# Side-chain substitutions in a minibinder against toxin YafO

The target was toxin YafO from Pasteurellaceae.

Target sequence: MIYVSVNDDLINFPSIDKIAQGVAVVLETNAEIYPNFLGHYSGLDNHPLAKQYKLSKLHIALSEAELNSSSWRKPKGQSRTSNNFVVFLRHWLCPDYVRILDIIHPDAHERIDSLIPELIEKAEAQFFNLGKSQLEQLNNYKSP

Starting binder: MTPKEIKLLKEYLPVIEMKTRHFEDLLNSDKFSDAHKKEDADQFKVVVKEEVDEYIRRMKKLQ

Co-folded model of the target and the binder:
Amino acid sequence: MIYVSVNDDLINFPSIDKIAQGVAVVLETNAEIYPNFLGHYSGLDNHPLAKQYKLSKLHIALSEAELNSSSWRKPKGQSRTSNNFVVFLRHWLCPDYVRILDIIHPDAHERIDSLIPELIEKAEAQFFNLGKSQLEQLNNYKSP
Amino acid sequence: MTPKEIKLLKEYLPVIEMKTRHFEDLLNSDKFSDAHKKEDADQFKVVVKEEVDEYIRRMKKLQ
Repeated sequence: MIYVSVNDDLINFPSIDKIAQGVAVVLETNAEIYPNFLGHYSGLDNHPLAKQYKLSKLHIALSEAELNSSSWRKPKGQSRTSNNFVVFLRHWLCPDYVRILDIIHPDAHERIDSLIPELIEKAEAQFFNLGKSQLEQLNNYKSP
Repeated sequence: MTPKEIKLLKEYLPVIEMKTRHFEDLLNSDKFSDAHKKEDADQFKVVVKEEVDEYIRRMKKLQ
């Protein structure tokens, strides 16, 4: 089972509970099942720091216009693309615990590389400094 | 060892170093009980073994 928490500055992001539950669904099903608002899943492997921390992204549709766009209306979730990213990683000790570090929008492709160092710093400060007992006590979202 | 094998090793060493560094921080912190440190040590052995096993699997594919 995958347990998803969100960075402190994301607690009030619109529908963050649905987004976190969606990330859990994608990860539990090995990217076989996607909620309709999540899409293309990949690692951020072109950046050495992101590769070391196994930082990953899911594309996300954040508006009705994006949900209805030709780039998004695809039968396979992996084929859905947008310029908004849900950026997350697994805990270094307990890989069933996942943290959403940021939702980058708009222009996520253009912005992601410059943001990676600060995203890793947030992961260090809010997530990677926790052991198993503390991870269990987080406000974790799960697949519905 | 081939250049592809060296590149693969260079991919895994920083990951193991990063996990080891965080584990050392947990052991040195007074915010964790000895019981929790022992549980986390047992889990650390599992995650390091998983990284090493994956490295070995990918190394075998290069041969």

All structures were computed, and every verdict on binding came from a predicted score for the interface, not from measurement.

## Round 1: Q43→V + F44→D

Q43→V + F44→D came out far behind the starting design, the first parent, in the prediction. On the binder's second helix, Q43 had rested against target L93 and hydrogen-bonded to its backbone, while F44 had packed on target W92. The variant could not be placed reliably. A carboxylate beside these hydrophobic residues was plausibly costly, as was valine's lack of a polar side chain.

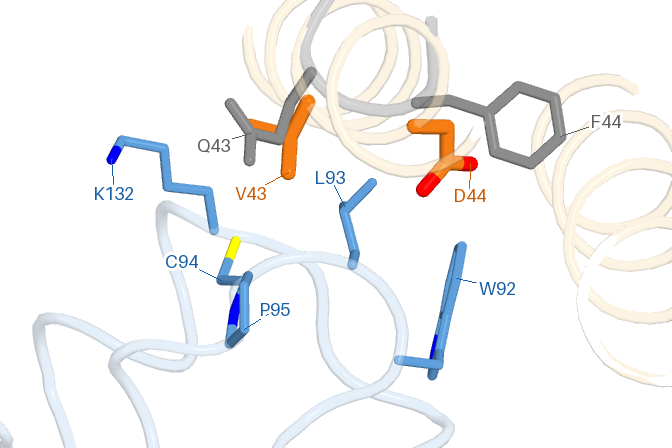
Q43→V + F44→D laid onto the parent's pose, with old side chains gray, new ones orange, and target W92, L93, C94, P95 and K132 blue. The close-ups each come from a single predicted structure, whose polar contacts are dashed; the description keeps to bonds found in a majority of the models.

## Round 2: K19→I

K19→I, on the binder's first helix, was predicted to be severely damaging. Lysine had lain along target W92 and hydrogen-bonded to its backbone. With isoleucine, no dependable binding mode emerged. A shorter, β-branched side chain may have been unable to follow the same path along the ring.

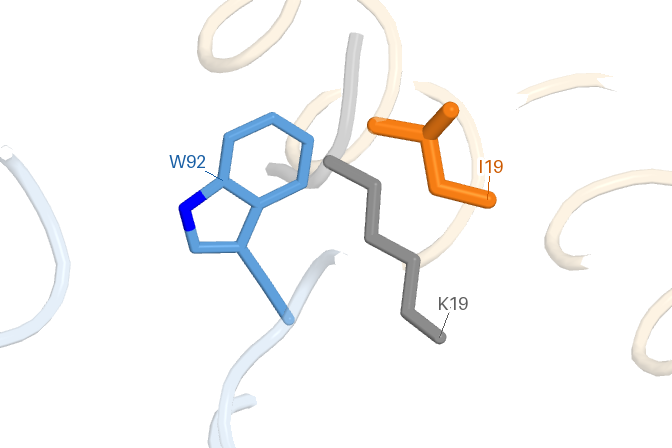
K19→I overlaid on the parent's pose beside target W92.

## Round 3: L26→M + H36→L

L26→M + H36→L was inferior by the score. In helix 1, methionine kept leucine's contact with target W92 but lost the one with G131. In helix 2, histidine had packed against and hydrogen-bonded to target S133, which leucine only grazed. Either loss could have contributed.

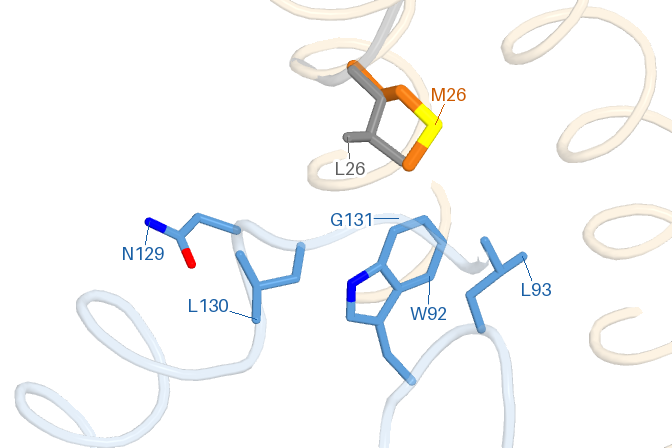
L26→M near target W92, L93, N129, L130 and G131.

## Round 4: E51→R

With E51→R, the modelled interface deteriorated. This helix 2 glutamate had formed a salt bridge with target K54, whereas arginine found no lasting partner. The likely reason was that a positive side chain could not supply the attraction that an acid had offered the lysine.

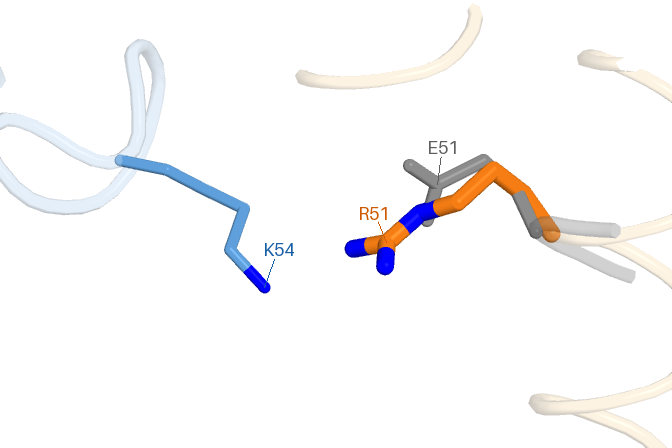
E51→R beside target K54.

## Round 5: K19→W

K19→W fell far behind the parent in the prediction. Tryptophan still touched target W92, but without the backbone hydrogen bond. Binder M18 also lost its contact with W92, although binder E39 gained one with target K132. The bulky ring may have disturbed the neighbouring packing.

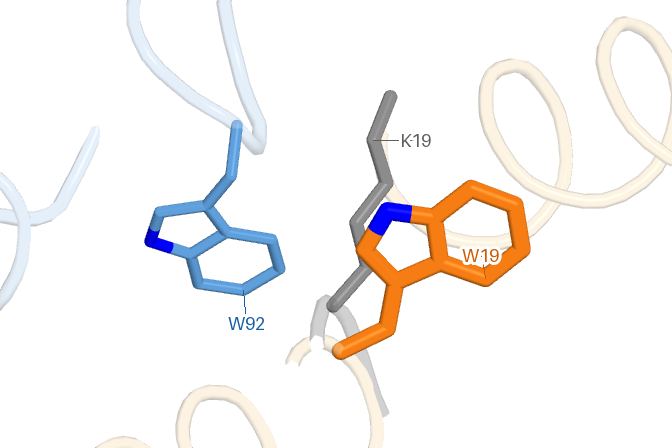
K19→W next to target W92.

## Round 6: R21→Y + E51→S

R21→Y + E51→S was greatly inferior by the score. In helix 1, R21 had hydrogen-bonded to target Y53 and formed a salt bridge with target E124, while binder E51 had paired with target K54. Neither replacement engaged the target consistently, suggesting that neutral polar groups were poor stand-ins for these charges.

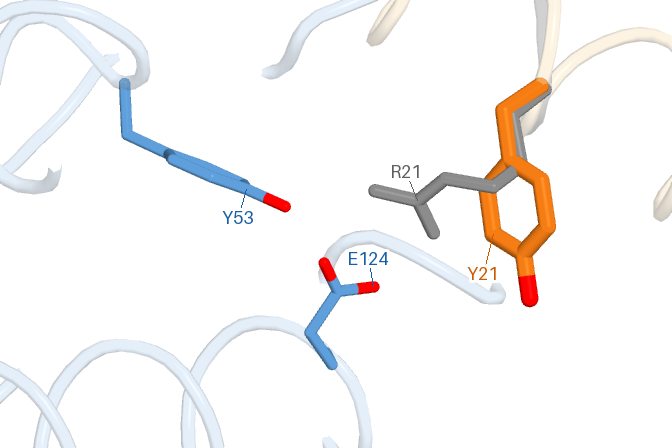
R21→Y with target Y53 and E124.

## Round 7: D40→I + V47→L

The modelled interface deteriorated sharply with D40→I + V47→L. Both original helix 2 residues had leaned on target L93, and D40 had also hydrogen-bonded to the backbone of target K132. The variant's placement was uncertain. Isoleucine's side chain could not make that bond, and leucine may have crowded L93, but the effects were not separated.

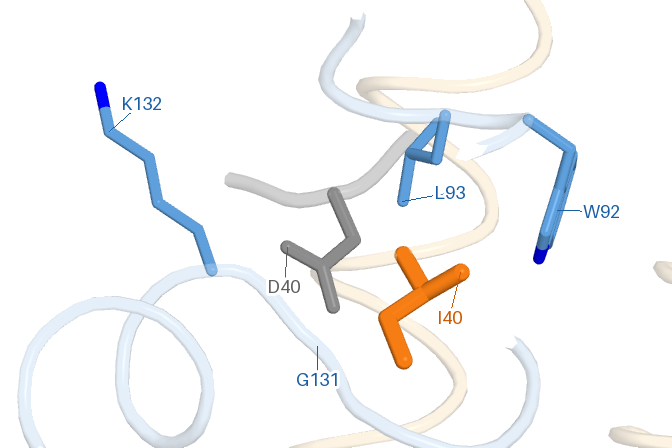
D40→I among target W92, L93, G131 and K132.

## Round 8: F23→N + H36→Q

F23→N + H36→Q was predicted to be tolerated, finishing about level with the parent, which was retained. In helix 1, asparagine contacted target W92 as phenylalanine had. Glutamine stayed against target S133 without histidine's hydrogen bond. Apparently neither the aromatic ring at binder position 23 nor that bond was essential.

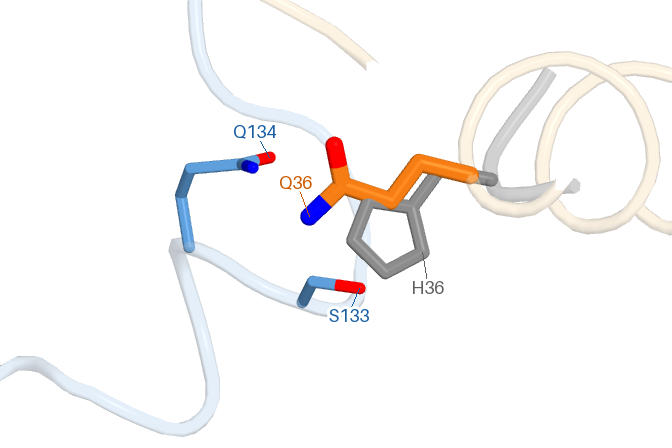
H36→Q beside target S133 and Q134.

## Round 9: P14→A

P14→A came out ahead in the prediction and became the parent. Alanine preserved both the packing and the backbone hydrogen bond with target Q52. Elsewhere, binder E17 gained a hydrogen bond to Q52, and binder H22 and F44 reached target Y53 and L93, respectively. Binder M18 and H36 lost their respective packing on target W92 and S133. Proline lacks the amide hydrogen that a regular helix uses, so alanine probably let helix 1 settle more favorably.

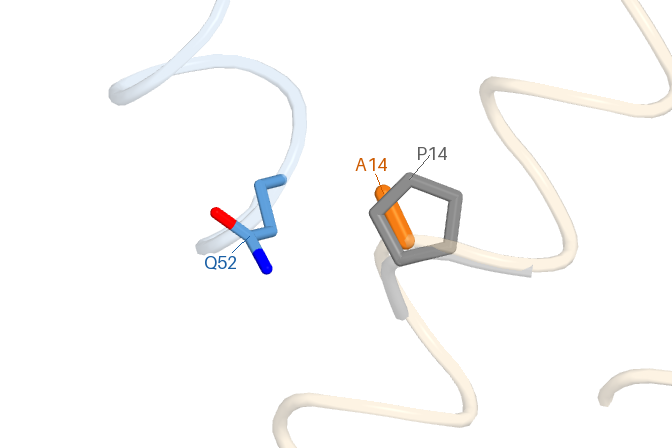
P14→A next to target Q52.

## Round 10: H22→W + V47→M

H22→W + V47→M was far inferior to the new parent by the score. In helix 1, H22 had nestled among target Y53, W92, E124 and F128, hydrogen-bonding to E124. Tryptophan kept the aromatic neighbours but lost E124, and M47 only skimmed target W92 and L93. Binder H36 and E39 gained contacts, but E11 lost its packing on target K51, and A14 lost hold of target Q52. The larger side chains may have shifted the binder.

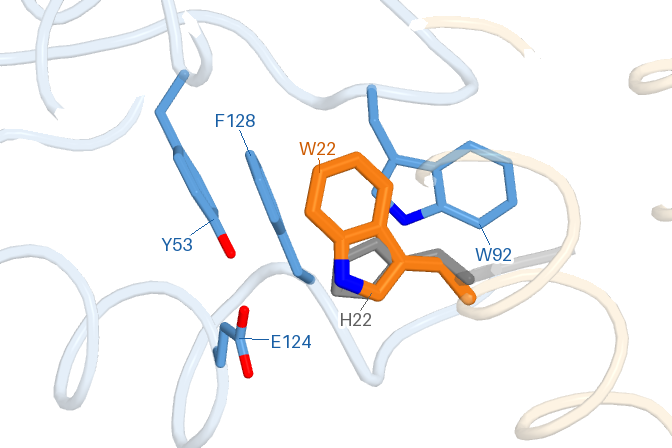
H22→W among target Y53, W92, E124 and F128.

## Round 11: K19→M + F23→N

K19→M + F23→N was predicted to be advantageous, and both substitutions were carried forward. Each new residue lay against target W92. Methionine gave up lysine's backbone hydrogen bond but removed a positive charge close to target K54. Binder M18 regained W92 and H36 re-engaged target S133, while F44 lost target L93.

Unlike isoleucine or tryptophan, methionine resembles lysine in being slender and flexible, so it may have relieved repulsion while preserving the fit. Round 8 hinted that F23→N mattered less, but K19→M was not tested alone.

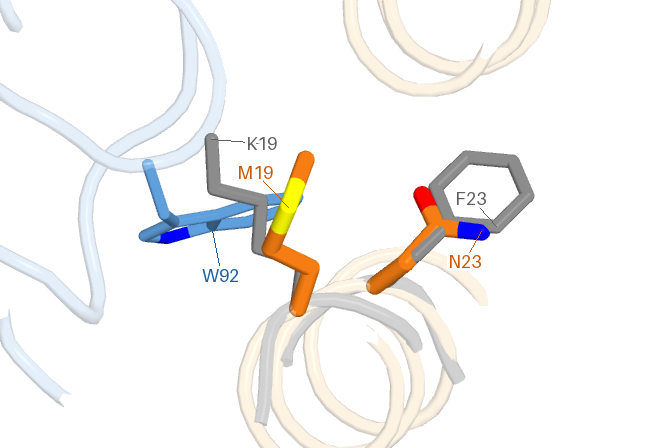
K19→M + F23→N around target W92.

## Round 12: L27→A + F32→L

With L27→A + F32→L, the modelled interface improved, and this variant became the parent. Position 27 in helix 1 had no persistent target contact before or after. In the binder's loop, leucine met target Q134 as phenylalanine had. Binder D40 gained packing on target G131, but the contacts did not clearly explain the improvement.

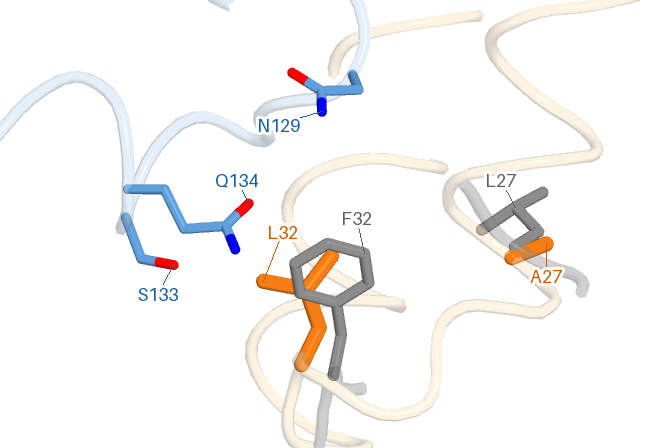
L27→A + F32→L with target N129, S133 and Q134.

## Round 13: E51→P

E51→P was predicted to be highly damaging. It removed the acid that had paired with target K54, and no convincing complex emerged. Arginine had also forfeited that salt bridge, at a smaller cost in an earlier parent, so proline probably distorted helix 2 as well.

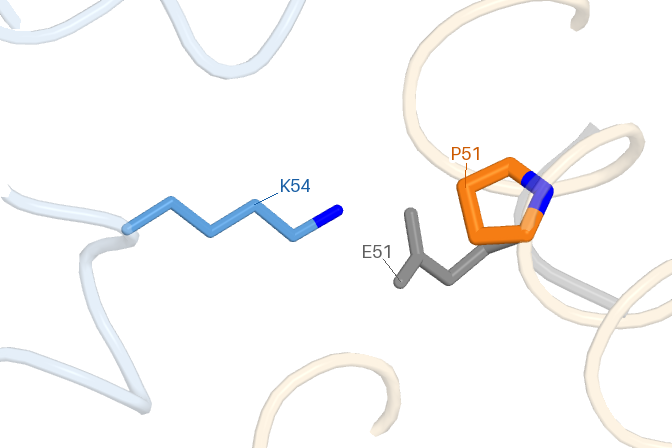
E51→P superimposed on the parent's pose near target K54.

## Round 14: F44→K + V47→W

The prediction put F44→K + V47→W far behind the parent. F44 had packed against target W92, and V47 against target L93 and P95. The variant had no trustworthy docked position. A charge beside this hydrophobic patch, an oversized ring in valine's place, or both could have been responsible.

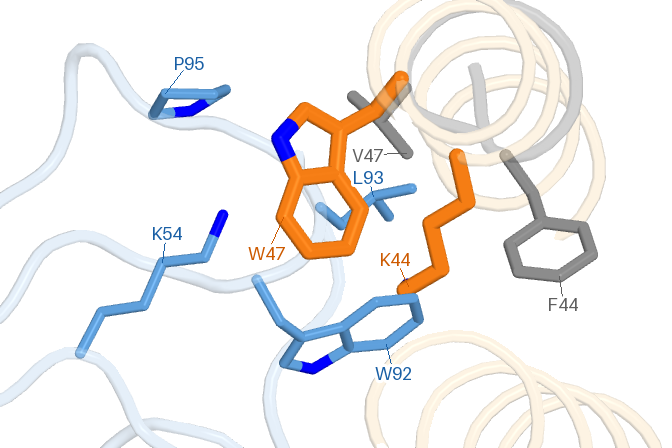
F44→K + V47→W laid onto the parent's pose with target K54, W92, L93 and P95.

## Round 15: E11→K + R21→L

By the score, E11→K + R21→L was inferior. Early in helix 1, lysine still touched target K51, but glutamate's salt bridge was gone. Leucine kept neither of arginine's links to target Y53 and E124, and binder V15 and E17 lost contact with target Q52. Poorer charge complementarity was again a likely cause.

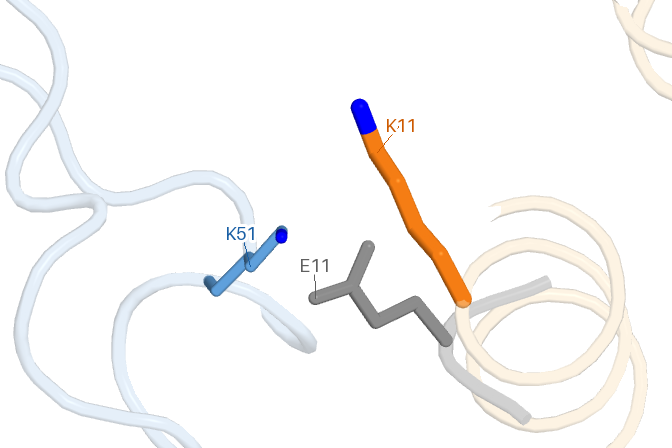
E11→K beside target K51.

## Round 16: A14→Y + V47→H

A14→Y + V47→H made the modelled interface deteriorate greatly. Alanine had sat against target Q52, hydrogen-bonding through its own backbone, and valine against target L93 and P95. Both sites may have lacked room for a ring, though the variant's pose was too uncertain to show this.

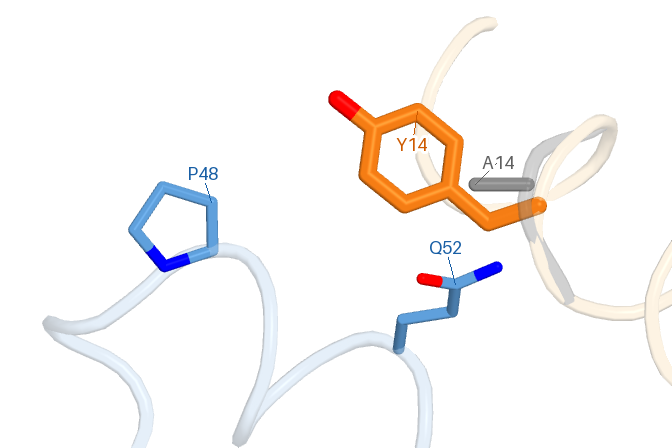
A14→Y overlaid on the parent's pose near target P48 and Q52.

## Round 17: M18→N

M18→N came out far behind in the prediction. From helix 1, methionine had reached target Q52, Y53, W92 and F128. With asparagine, the binder found no reliable orientation. A short polar amide was presumably a poor filler for this largely aromatic site.

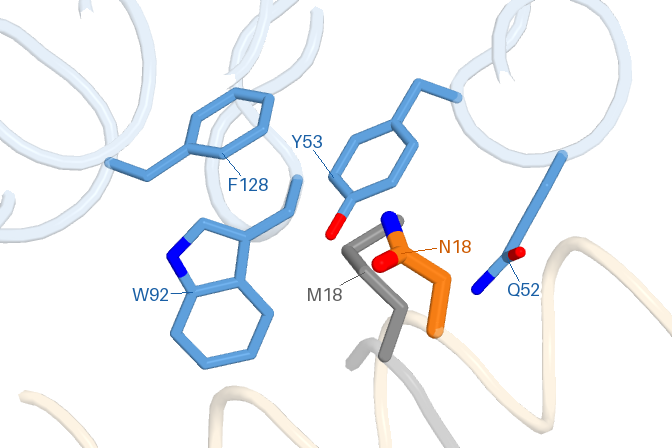
M18→N among target Q52, Y53, W92 and F128.

## What the predictions favored

The best design came from round 12. It carried P14→A + K19→M + F23→N + L27→A + F32→L, had a confidently modelled interface, and was far superior to the start by the score.

Final binder: MTPKEIKLLKEYLAVIEMMTRHNEDLANSDKLSDAHKKEDADQFKVVVKEEVDEYIRRMKKLQ

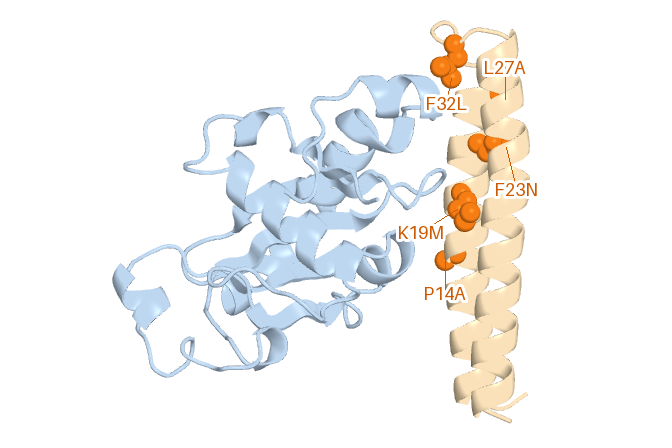
The final complex, with the target pale blue, the binder pale orange and side chains that differ from the start as orange spheres.

The predictions favored a hydrophobic centre around target W92, L93, Y53 and F128. The binder supplied it with flexible methionines at 18 and 19, leucine at 26, phenylalanine at 44 and a compact valine at 47. Its H22 fitted among the aromatic rings, while D40 and Q43 hydrogen-bonded to the target's backbone. Around that centre, complementary charges were preferred, with binder E11, R21 and E51 facing target K51, E124 and K54, respectively. Small, helix-friendly alanine suited binder position 14, and positions 23 and 32 did not need aromatic rings.

The predictions disfavored proline at binder positions 14 and 51, a short polar residue at 18, β-branching or a bulky ring at 19, and broken salt bridges. Charges at 44 and larger side chains at 14, 22 or 47 also looked best avoided, although that evidence came only from paired substitutions.